# Reading a nanobody interface with UPF0102 protein A3J42_04385

The target is the bacterial UPF0102 protein A3J42_04385.

Target sequence: MTDRKSLGRKGEDIACKALKRDRYKIVEKNYRCRQGEIDIIAEDKGKVLCFVEVKAKSSTGFGLPEEAVTRRKQSKIQAAAFSYIESKGLKSRAMRFDVVSVDLVSLVSRIIKNAFDADM

Starting nanobody, numbered sequentially along the chain: EVKLVESGGGLVQPGGSLRLSCAASGFTGSIPTMAWYRQTPGKQRDLVADINTGGSALYGDSVKGRFTISRDNTKNTVYLQMNSLKPEDTAVYYCTAFGRYNGSLYFLKPSWGQGTQVTVSS

Backbone model:
């Protein structure tokens, strides 16, 4: 329990650094609303608002993090993203859903752009 | 300029049904994604359901299994069949539409319309 929360925060910190290196601008972290939550909200090239799910692992033997994002989780991320856009008056902005996979052992990270489609 | 017109709201008893419609005009071709949102007093608008041109739909947790979204691509019209209505479904229901460019989504109409009121009272 505590180890999972600590590993999750470490994974998010690594993901933020990776996004910044790839020239994203971090807008907000750990956004929560009634319908779901978003790990990281960032801008890619000042135009696209990216809603980022962080998938971190600390053990061998499981698949790629983006393969583990279930349809139910995707729907919650999408609902939270639209809530964020509404609450901030950002409906004129384009949006995208990205994943950052983080290997907590090697500390290697990978940004997967357009990792899952909004069915919108 | 895209124009969206919601209709079909009304007063209904718990357990009842309503069918909402939203007609879009001012867009050339089929709109990539159309959606329904709702807002209760004092709260943010929540996604109720959306549907793409291929008919793939997404539902909010509170309406899954009771509501069905559908569309007529030739008319750019989206429908929401609401069954087994509950008092907590009371809200103003809003229609919206999204375009797609280079893998990214954007709202085709940034402002909300007037919506259509649904009231479920016992």

Every structure and binding effect described here is computed, not measured.

## 1. S104L

The binder's S104, in CDR3, only grazes target V48, A94, M95 and R96. Does S104L favour or disfavour binding?

It is predicted to favour binding greatly. Leucine rests against target V48 and A94, probably covering this nonpolar patch better than serine can. The pose also shifts: some contacts lapse, while binder D50 gains a salt bridge to target R71 and a hydrogen bond to S75. This design becomes the incumbent, the best so far and the base for further replacements.

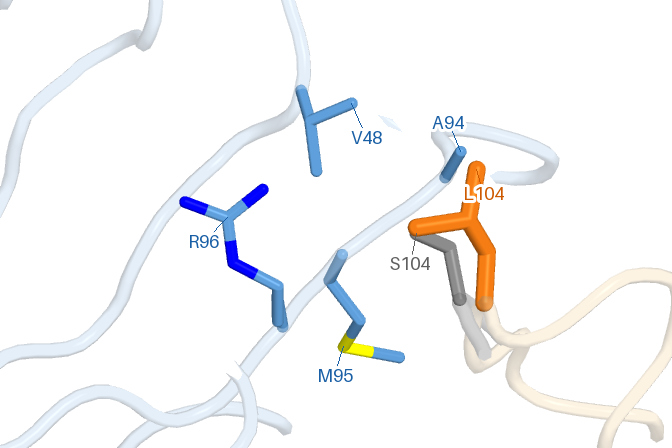
S104L beside target V48, A94, M95 and R96, with the old side chain gray, the new one orange and target residues blue. Only one of the repeated predictions is pictured each time, with dashes for its possible hydrogen bonds; the text follows the consensus of the predictions, so the two can differ.

## 2. Y106W

In CDR3, Y106 lies against target R93 and A94. Does binding get worse or better with Y106W?

Much worse, the prediction says. No reliable pose emerges, so contacts cannot explain the loss. Perhaps the site suits tyrosine's particular shape.

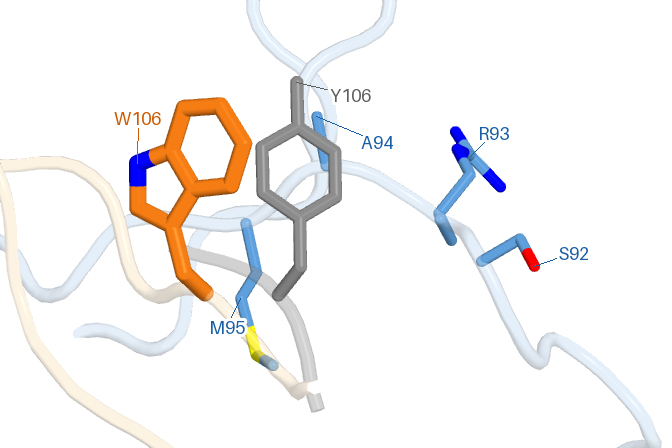
Y106W overlaid on the incumbent's pose, near target S92, R93, A94 and M95.

## 3. F98L

F98 of CDR3 presses on target Q78, M95 and F97. Would F98L tighten or loosen the grip?

Tighten it, as modelled. Leucine keeps the contact with target Q78, which also gains a hydrogen bond from binder T33. A smaller hydrophobic side chain may let its neighbours settle around that glutamine. F98L joins the incumbent.

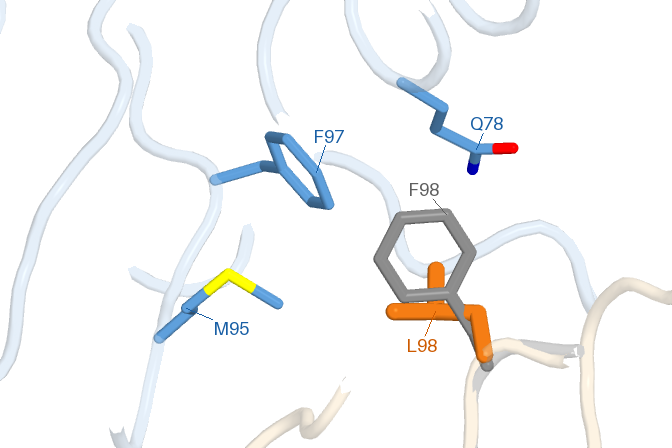
F98L with target Q78, M95 and F97.

## 4. L105Y

L105 of CDR3 makes a backbone-to-backbone hydrogen bond with target strand residue M95 and leans on M95 and F97. What would you expect from L105Y?

Expect stronger predicted binding. Tyrosine preserves those contacts and adds a hydrogen bond to target D117, while the backbone of binder G103 gains one to target N114. The ring probably covers the nonpolar surface while its hydroxyl reaches the polar rim. L105Y is carried forward.

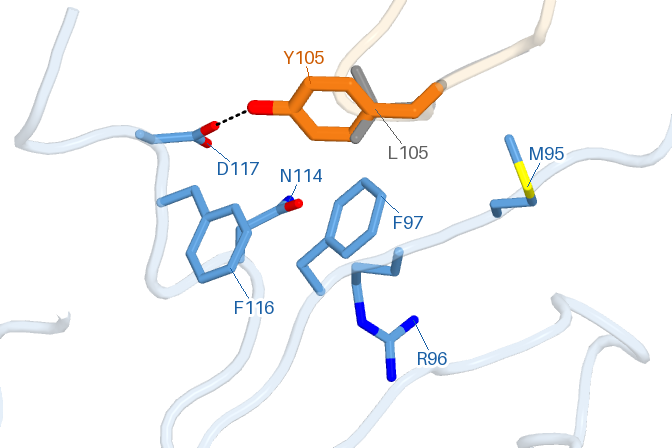
L105Y among target M95, F97, N114 and D117.

## 5. Y105T

The binder's Y105 now engages target M95, F97 and D117. Is Y105T affinity-enhancing, affinity-reducing or neutral?

Sharply affinity-reducing, by prediction, with no dependable pose. Short, branched threonine probably cannot span the surface that leucine and tyrosine both reach. Tyrosine stays.

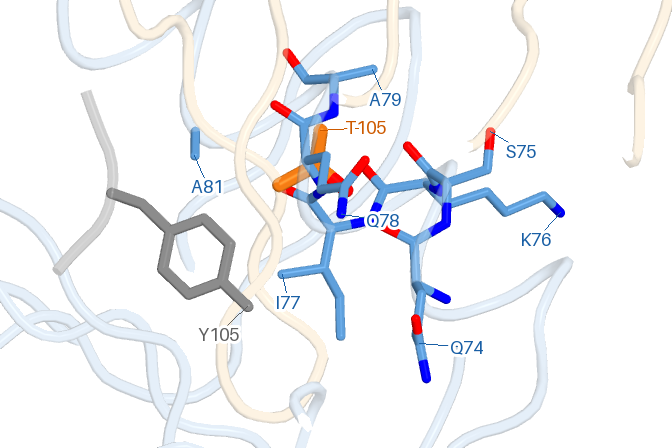
Y105T overlaid on the incumbent's pose, with target residues including S75, Q78 and A81.

## 6. G103S

G103 of CDR3 hydrogen-bonds to target N114 through its backbone. Is G103S likely to harm binding?

Yes, severe harm is predicted, and the binder cannot be placed with confidence. The loop may need a backbone conformation, or a close approach, that glycine allows.

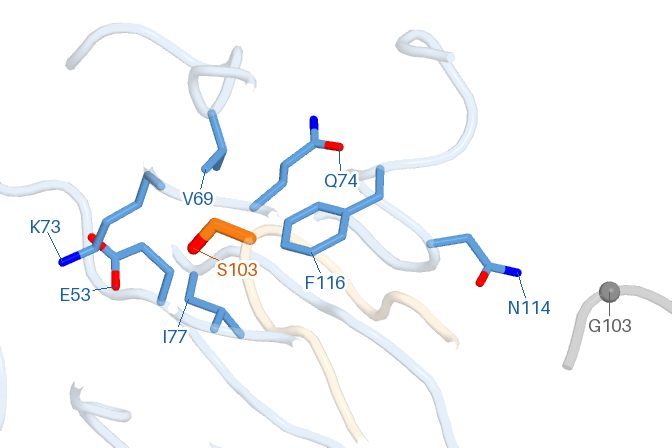
G103S overlaid on the incumbent's pose, with target V69, I77, N114 and F116.

## 7. Y106E

The incumbent's Y106 still rests on target R93 and A94. Does Y106E favour or disfavour binding?

It is computed to disfavour binding heavily, leaving no trustworthy pose. Glutamate could in principle pair with arginine, but charge appears to be a poor substitute for the fit of the tyrosine ring, which is retained.

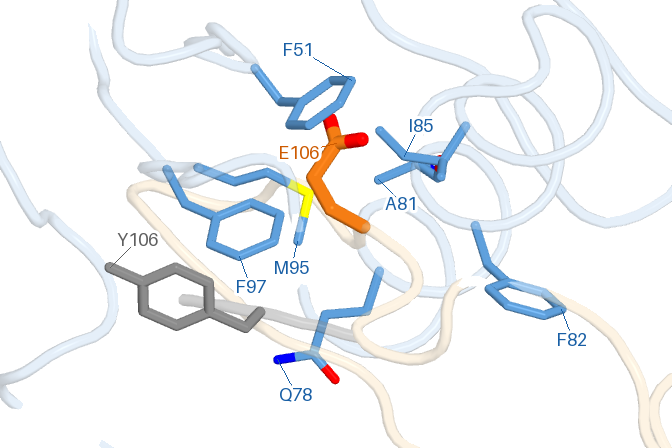
Y106E overlaid on the incumbent's pose, with target F82, I85, M95 and F97.

## 8. K109N

K109 of CDR3 only brushes target F82. Is binding worse or better with K109N?

Most likely neither, as modelled. Asparagine is just as peripheral, which may explain the tolerance. Binder R45 and W112 lose their polar bonds to target E86 at no evident net cost. The incumbent keeps lysine.

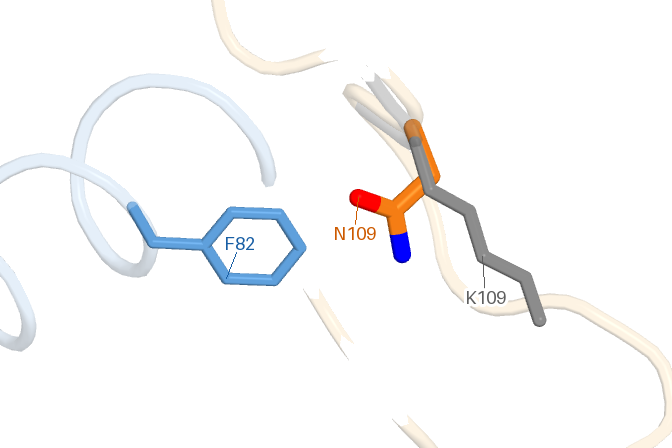
K109N next to target F82.

## 9. R100G

R100 of CDR3 forms a salt bridge with target loop residue D117. Would R100G tighten or loosen the grip?

Loosen it considerably, in the prediction, and no clear pose remains. Glycine cannot supply the positive charge and may also make the loop too flexible.

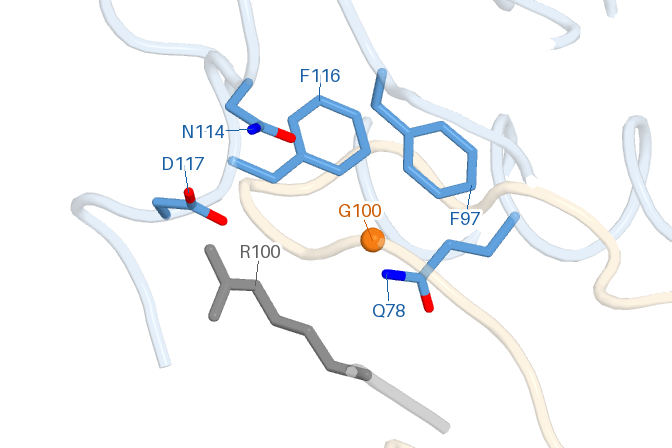
R100G overlaid on the incumbent's pose, with target Q78, F97, N114 and D117.

## 10. N52F

N52, in CDR2, touches target R71 and M120 and hydrogen-bonds to the latter's backbone. What should you expect of N52F?

Expect roughly unchanged computed affinity. Phenylalanine contacts target R71, Q74 and M120, and the added packing may offset the lost hydrogen bond. The replacement is not carried forward.

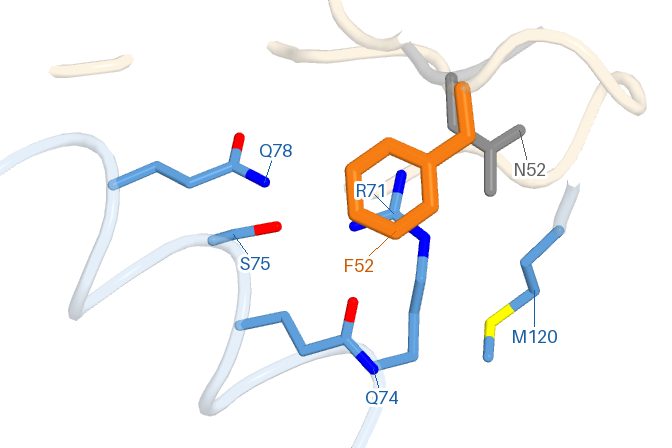
N52F among target R71, Q74 and M120.

## 11. S56D

S56 of CDR2 hydrogen-bonds to target helix residue R71 through both backbone and side chain. Would you class S56D as affinity-enhancing, affinity-reducing or neutral?

Neutral, by prediction. Aspartate keeps the backbone bond and makes a salt bridge with that arginine. The cost of stripping water from the charges may cancel the gain, and the incumbent stands.

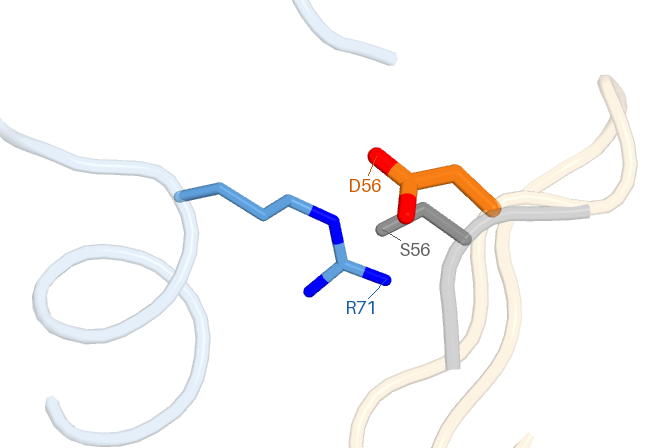
S56D beside target R71.

## 12. T96D

T96, at the base of CDR3, sits against target F82. Is T96D likely to be harmful?

Yes, modelled binding falls steeply, although aspartate forms a salt bridge with target K91. The packing against target F82 goes, as do some CDR2 contacts with target R71. A carboxylate is probably unwelcome beside this hydrophobic helix face, and threonine stays.

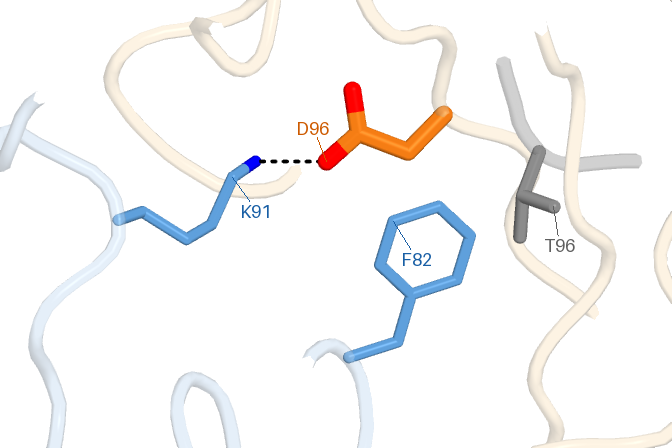
T96D with target F82 and K91.

## 13. G103Y

The binder's G103 offers target N114 only its backbone. Does adding a ring with G103Y favour or disfavour binding?

It strongly disfavours predicted binding, and the pose becomes uncertain. As with serine, losing glycine may matter more than what replaces it.

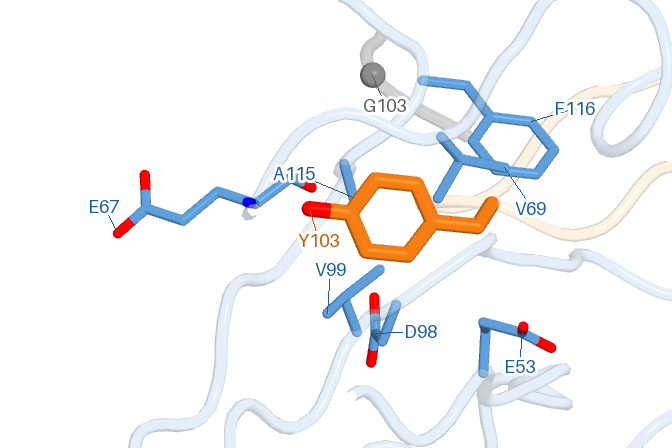
G103Y overlaid on the incumbent's pose, with target V69, D98, V99 and F116.

## 14. R100K

The incumbent's R100 pairs with target D117. Does binding get worse or better with R100K?

Neither, according to the prediction. Lysine keeps the salt bridge. Set beside R100G, this suggests that a long, positive side chain is what matters. The incumbent is unchanged.

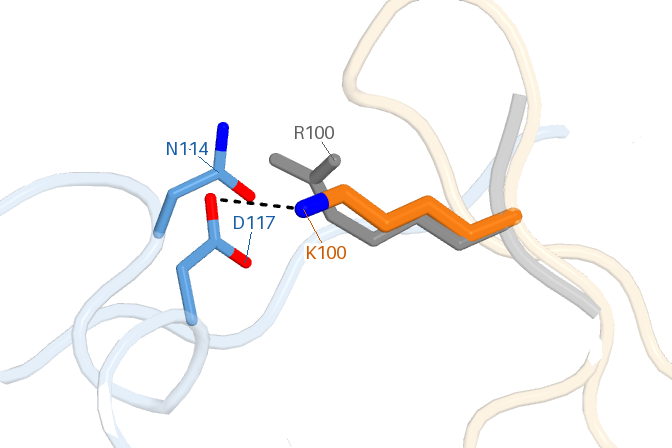
R100K near target N114 and D117.

## 15. F107I

F107 of CDR3 nestles between target helix residues A81, F82 and I85 and strand residue M95. Would F107I tighten or loosen the grip?

Loosen it, as computed. Isoleucine still meets target F82, I85 and M95 but misses A81, so it probably fills the pocket less completely. Phenylalanine stays.

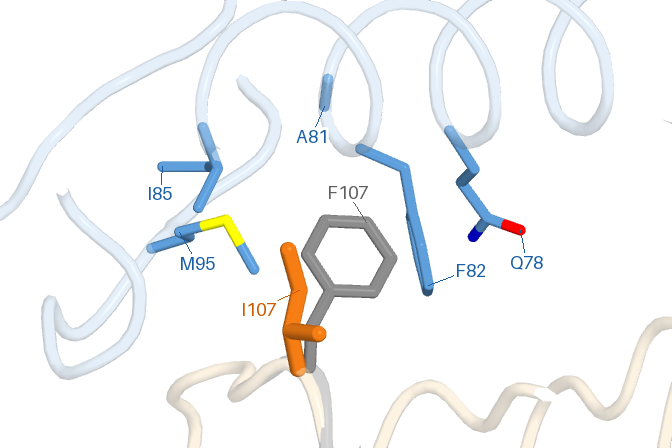
F107I among target A81, F82, I85 and M95.

## 16. G103L

Binder G103 still holds its backbone bond to target N114. What would you expect from G103L?

Expect far weaker predicted binding, with no credible pose. Polar, aromatic and aliphatic replacements all fare badly here, which points to a need for glycine's flexibility or small size.

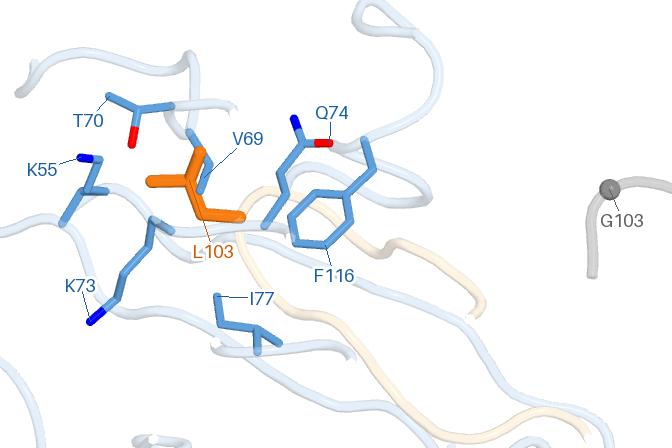
G103L overlaid on the incumbent's pose, with target V69, K73, I77 and F116.

## The resulting design and its lessons

The best design overall is F98L+S104L+L105Y. It is predicted to bind far better than the start, with a confidently modelled interface.

Its sequence: EVKLVESGGGLVQPGGSLRLSCAASGFTGSIPTMAWYRQTPGKQRDLVADINTGGSALYGDSVKGRFTISRDNTKNTVYLQMNSLKPEDTAVYYCTALGRYNGLYYFLKPSWGQGTQVTVSS

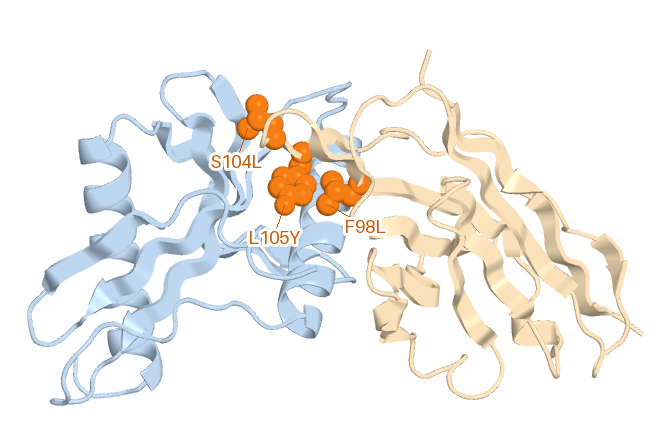
The whole final complex, with the target pale blue, the binder pale orange and the F98L+S104L+L105Y side chains as orange spheres.

The predictions favour a CDR3 that pairs its backbone with target M95 and covers the surrounding nonpolar surface. That means leucine at binder position 104 against target V48 and A94, tyrosine at 105 reaching target F97 and D117, tyrosine at 106 on target R93 and A94, and phenylalanine at 107 between helix and strand. In support, they favour leucine over phenylalanine at binder position 98, arginine or lysine at 100, glycine at 103 and uncharged threonine at 96.

Binder positions 52, 56 and 109 tolerate the one replacement tried at each, without gain. The predictions argue against adding a side chain at 103, shortening 100, 105 or 107 to glycine, threonine or isoleucine respectively, putting tryptophan or glutamate at 106, or placing an acid at 96 beside target F82, even when it earns a salt bridge.